Designing a nanobody against a Leptospira Gp49-like protein

The target is a Gp49-like PF05973 family protein from Leptospira, or possibly one domain of it.

Target sequence: MESENRKEHGGWLIQKGSKFCIIAALTESGNSSFFEYFKVLKAGFINGALTSAEKTNFSKLDHFFRRFSETGPWGNETQLKYLEGDIFEFKVKETGLRVTFFYDPQIRGVIVLTHHFIKKSQRTRKEEIERANLIKNSFIKGRKIDE

Starting nanobody, numbered sequentially like the target: QVQLVESGGGLVQAGGSLRLSCAVSGRIFSNKFMGWFRQAPGKEREFVATILWGSGRALYADSVKGRFTISRDTAKNMVFLQMNSLKIEDTALYYCAVESENLLDTGVTPEDYQYWGQGTQVTVSS

Predicted structure:
């Protein structure tokens, strides 16, 4: 029998603070590409095994998540930006890393990270927003929240 | 419960190679690290390598980078450690381990791991 993974509000816990809880979305299959990405980033940071860009990504995301969890959003669009509908993003300007999220529509004080990408010409902004919405819809459909 | 059984240890000449195996009974979630650690006589257990079960992304201690490769087979529920260019300093009891339930821990210290095998001895001679 294995120990249960740490879950909050149906997703994998990333950061919890006095104002917000930040979780990574689970798909209906129970996977989370963002959680797996961030977990390896954190472990590699401690172990000294990251590239320079990866170190910057971890340091910035860790700072952003800690700040958001304690204060909520802030007004620096180079770091935190509204995109479309209910999709927002964290931005690491130095590396081009983006992490999209939405505010939980049912649970106050929760944001849900959907995925990450590097700002490049491979996918358009519209395609990344569409991907975020697909992950959001899968998460909401698959979430097991007891009353 | 998860149970772990290591195998593949033995006596090998410096510069040689060994491949360790770890058979895991029980379910491993995609977001857990599976690690190899080692302990030489009179020393503390030290990190060697770890792999995230779902993605297969691996991390290594500096002392083994370029020489050791961790891998896993999700269908057979196994973890492996390929050890090349072995040195006398690699002599130790090698343990396989499964990460604890506290999933944002580093994955690179023994305290981050809950289930352990009994170990397999690797002895490197000059």

Every structure and binding outcome described here is a computed prediction, not a measurement.

1. Does the binder gain or lose affinity with L to F at position 52, N to G at position 102 and V to L at position 108? Result: It gains a great deal of predicted affinity over the start. In CDR2, F52 rests against target E36, K39 and V40 as leucine did, but with a broader face. In CDR3, G102 grazes target W12 and F35, where asparagine had no steady partner, and L108 reaches target I46 as well as N47. Elsewhere, binder N31 picks up target E36, binder L59 picks up target N47, and binder R57 gains a hydrogen bond to the backbone of target A49. Fuller nonpolar packing may explain the gain, though no single edit can take the credit. This variant becomes the working design.

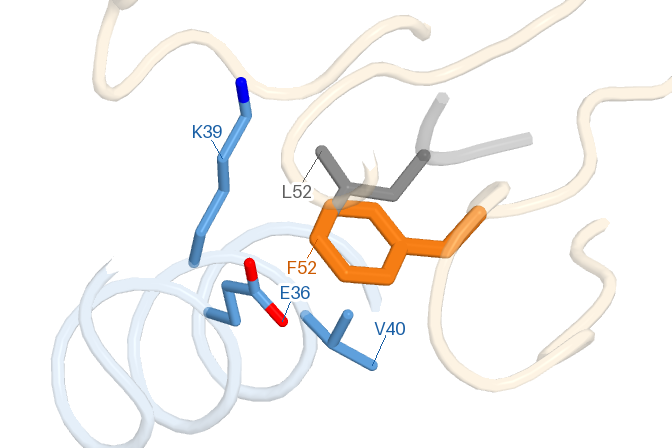
L to F at position 52 beside target E36, K39 and V40, with the old side chain gray, the new one orange and target residues blue. These views use one predicted model apiece and draw its polar contacts as dashes; the text follows the consensus of the predictions, so the two can differ.

2. What do N to S at position 31, R to L at position 57 and G to F at position 102 do to binding? Result: They severely impair predicted binding, leaving no reliable bound arrangement. Leucine cannot keep the salt bridge from binder R57 to target E54, which is one plausible cause. Shortening binder N31 beside target E36, or adding a ring near target W12 and F35, could also contribute. The edits are dropped.

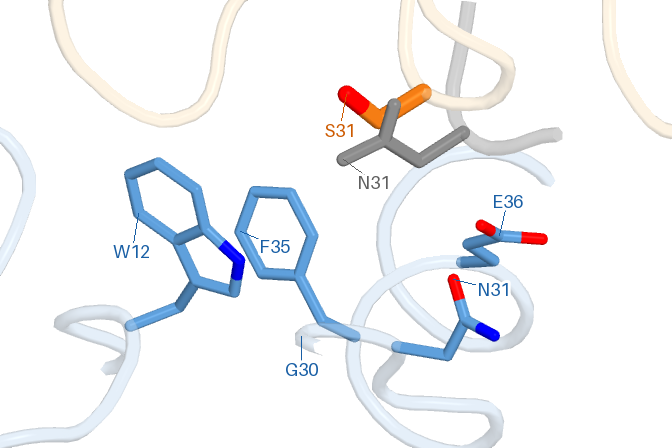
N to S at binder position 31, with target N31, F35 and E36.

3. Would L to P at position 59, L to F at position 103 and T to D at position 106 make the nanobody bind any differently? Result: Yes, far more weakly in the prediction, which cannot place it with confidence. Proline may distort the backbone where binder L59 meets target A43, G44 and N47, and aspartate brings a charge beside nonpolar A43. The new ring might also disturb the backbone hydrogen bond from binder L103 to target K39. These effects cannot be separated, and the working design stands.

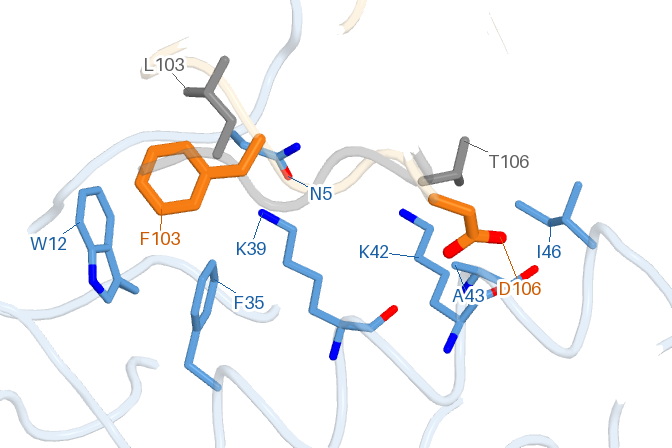
L to F at position 103 and T to D at position 106, overlaid on the working design's pose near target F35, K39 and A43.

4. Does the variant with only L to N at position 59 gain or lose affinity? Result: It loses much of its predicted affinity and has no dependable docking position. Asparagine is close to leucine in size but polar, which suggests that the patch at target A43, G44 and N47 prefers a nonpolar cover. Leucine stays.

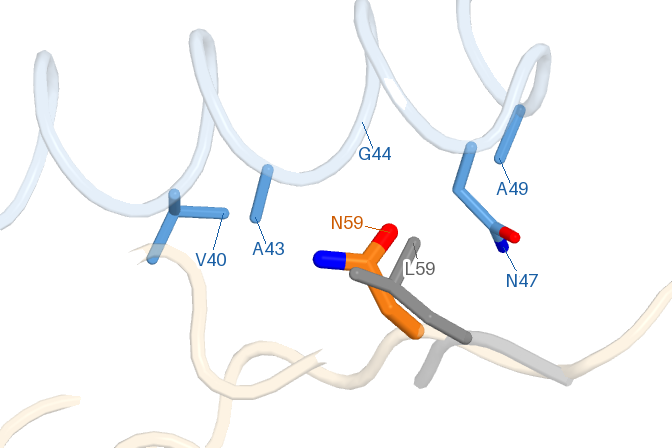
L to N at position 59, with target A43, G44 and N47.

5. How do L to A at position 59, G to Q at position 102 and T to P at position 106 affect binding? Result: They greatly impair modelled binding, and the binder's placement becomes uncertain. Alanine is probably too short to cover the target patch under binder L59. The other edits restrict the CDR3 backbone and may share the blame. None is kept.

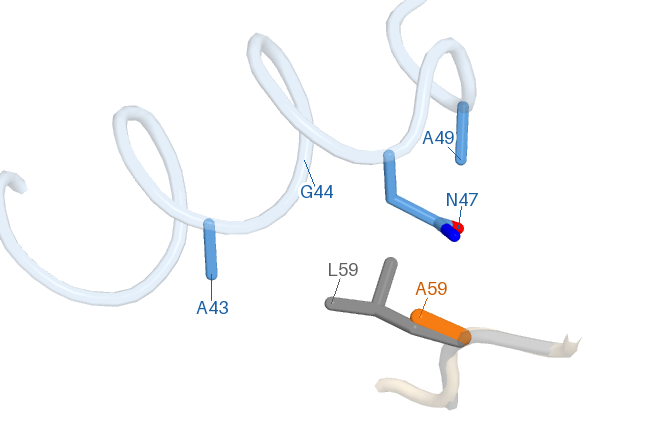
L to A at position 59, overlaid on the working design's pose near target A43, G44 and N47.

6. Would F to D at position 52 change how the nanobody binds? Result: Yes, it is expected to bind far more weakly, with no convincing complex. The edit removes the ring lying across target E36, K39 and V40 and puts a negative charge near E36. Lost packing and repulsion are both likely costs, and F52 remains.

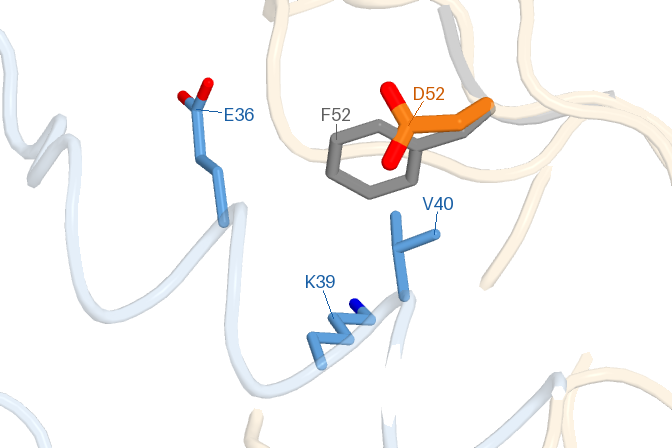
F to D at position 52, overlaid on the working design's pose near target E36, K39 and V40.

7. Is affinity gained or lost with L to H at position 59? Result: Predicted affinity falls steeply, and no trustworthy arrangement emerges. Histidine offers bulk, but its flat, polar ring seems a poor substitute for leucine against target A43 and G44. The working design keeps L59.

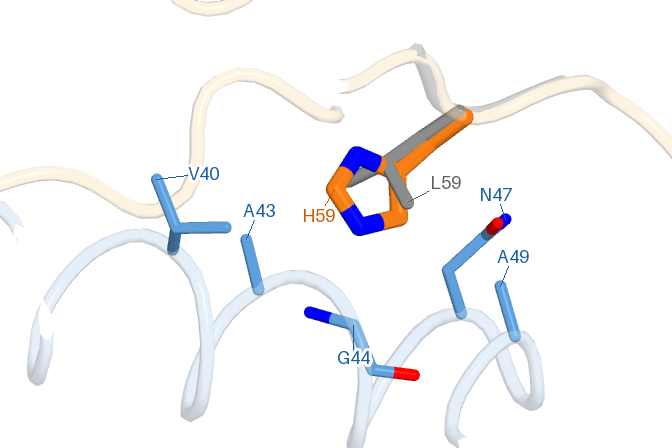
L to H at position 59, overlaid on the working design's pose near target A43, G44 and N47.

8. What does F to L at position 33 do to binding? Result: It sharply impairs predicted binding, leaving the complex ill defined. In CDR1, binder F33 lies against target K39 and A43. Leucine is also nonpolar, so the ring's reach or shape appears to matter here. The edit is discarded.

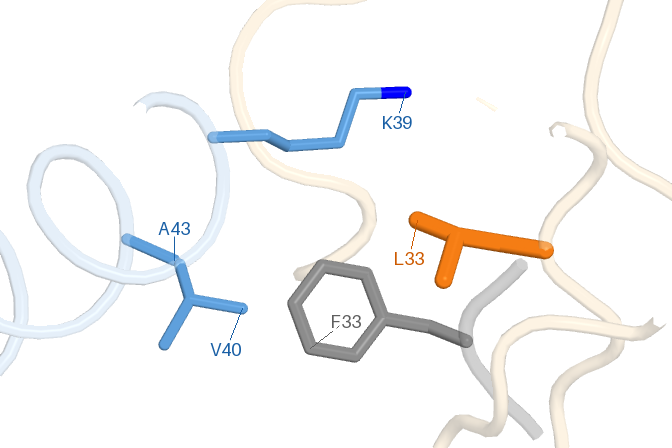
F to L at position 33, with target K39, V40 and A43.

9. Would R to Y at position 57 leave the nanobody binding any differently? Result: Yes, more weakly in the model. Tyrosine still leans on target V40 but loses the salt bridge to target E54 and the hydrogen bond to the backbone of A49. A new contact between binder T106 and target K42 apparently does not make up for those polar interactions. R57 is retained.

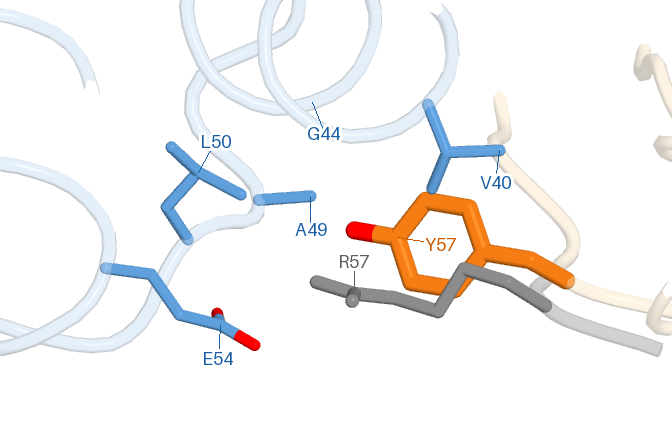
R to Y at position 57, with target V40, A49 and E54.

10. Does the binder gain or lose affinity with L to N at position 59, T to M at position 106 and L to V at position 108? Result: It suffers a large predicted loss and cannot be placed reliably. The edit at position 59 does this alone in variant 4, so little can be learned about methionine near target A43 or the shorter valine near target I46. All are set aside.

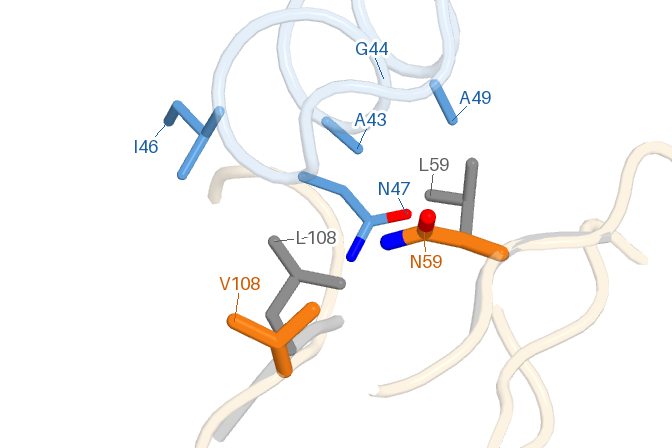
L to N at position 59 and L to V at position 108, overlaid on the working design's pose near target A43, I46 and N47.

11. What happens to binding with E to G at position 99, L to I at position 103 and D to E at position 105? Result: Computed binding is badly impaired, with no credible bound position. Glycine removes the salt bridge from binder E99 to target K39, a likely cause. Isoleucine branches near the main chain and might also upset the backbone hydrogen bond from binder L103 to that lysine, while binder D105 has only faint contacts to lose. The working design is unchanged.

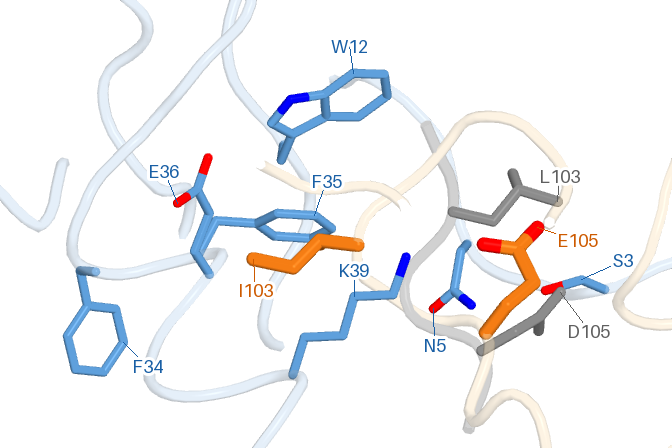
L to I at position 103 and D to E at position 105, overlaid on the working design's pose near target N5, F35 and K39.

12. Would G to S at position 54 and D to Q at position 105 make the nanobody bind any differently? Result: Yes, it is predicted to bind more strongly. Binder S54 makes a hydrogen bond to target E36, where glycine had no lasting contact. Binder Q105 only brushes target K39, as aspartate brushed N5 and K39. The added bond is a tempting explanation, but removing a charge may matter too. Both edits join the working design.

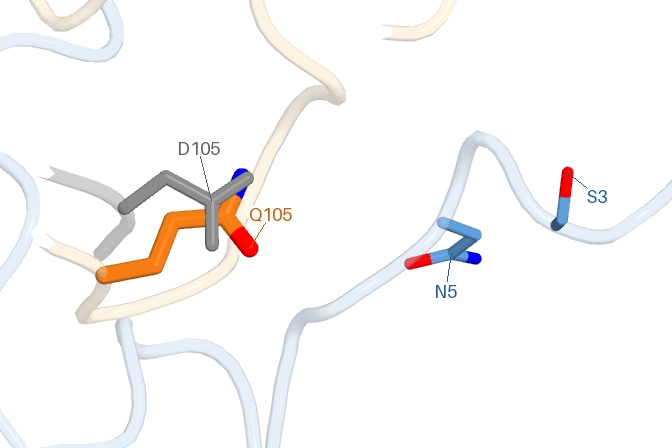
D to Q at position 105, with target S3 and N5.

13. Does the variant with K to Q at position 32 gain or lose affinity? Result: It gains predicted affinity. Binder K32 only skims target K39, Q32 has no steady partner, and binder N31 stops resting on target E36, so the contacts do not explain the gain. Removing a positive charge near target K39 may ease repulsion. The edit is carried forward.

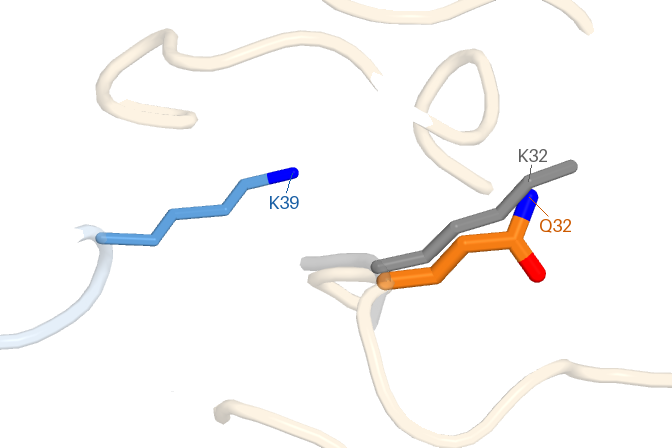
K to Q at position 32, with target K39.

14. What do G to F at position 102 and L to Y at position 103 do to binding? Result: They impair predicted binding. Binder F102 presses against target R6, which glycine only grazed, and Y103 adds target N5 while keeping leucine's contacts. However, binder L104 loses its backbone hydrogen bond to target K42, suggesting that the rings shift the loop at a net cost. Neither edit is kept.

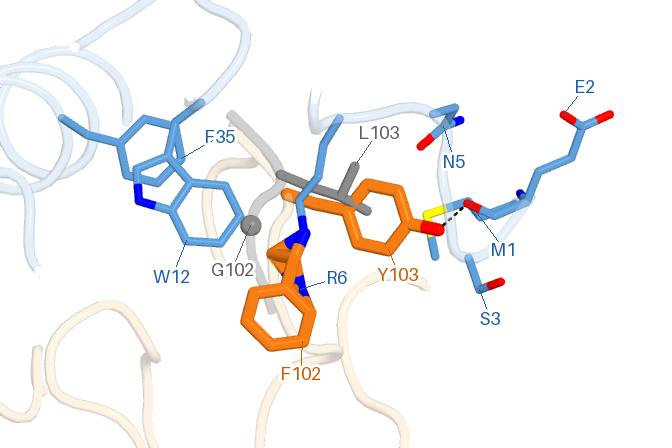
G to F at position 102 and L to Y at position 103, with target N5, R6, W12 and F35.

15. Would E to R at position 99 and G to M at position 102 alter binding? Result: Yes, it is modelled as far weaker, with no settled placement. Arginine replaces the negative partner of target K39 with a positive one, probably turning attraction into repulsion. Methionine may also crowd the loop. The working design stays as it is.

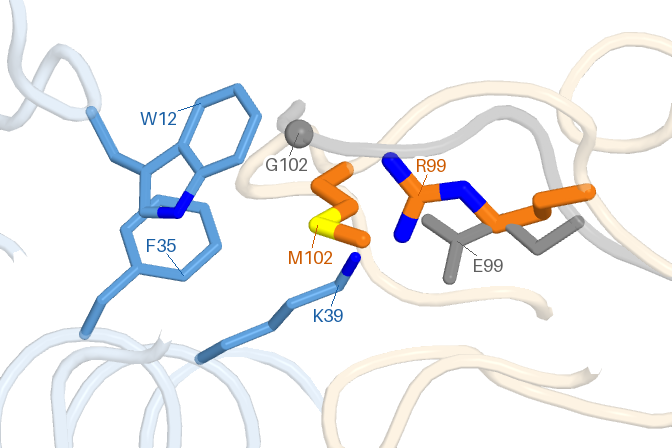
E to R at position 99 and G to M at position 102, overlaid on the working design's pose near target W12, F35 and K39.

16. Is affinity gained or lost with G to L at position 102 alone? Result: Predicted affinity drops. Leucine makes only glancing contact with target N5 and R6. Binder N31 regains target E36, but binder L104 loses both its packing against target I14 and its backbone hydrogen bond to K42. Glycine's small size or flexibility seems to help L104 seat itself, and G102 stays.

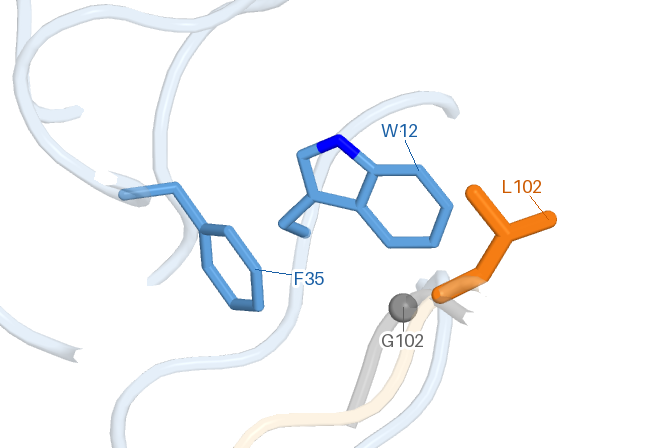
G to L at position 102, with target W12 and F35.

The best design overall is variant 13, which combines Q32, F52, S54, G102, Q105 and L108. It has a confidently modelled interface and is predicted to bind far better than the start.

Final sequence: QVQLVESGGGLVQAGGSLRLSCAVSGRIFSNQFMGWFRQAPGKEREFVATIFWSSGRALYADSVKGRFTISRDTAKNMVFLQMNSLKIEDTALYYCAVESEGLLQTGLTPEDYQYWGQGTQVTVSS

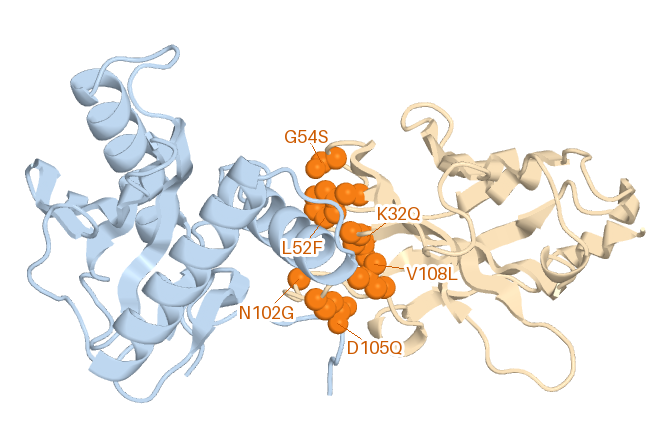
The final complex, with the target pale blue, the binder pale orange and side chains that differ from the start as orange spheres.

Against this target, the predictions favor nonpolar cover along the helical surface from target E36 to N47. On the binder, that means aromatic rings at positions 33 and 52 and leucine at 59, with leucine at 108 supported only as part of a group. They also favor complementary charges, binder E99 for target K39 and binder R57 for target E54, and a neutral glutamine over lysine at position 32. Binder S54, which bonds to target E36, is favored together with Q105. Glycine at position 102 appears to keep binder L104 against target I14 and K42. The predictions argue against polar residues at position 59, aspartate at 52, leucine at 33, bulk at 102 and giving up either salt bridge.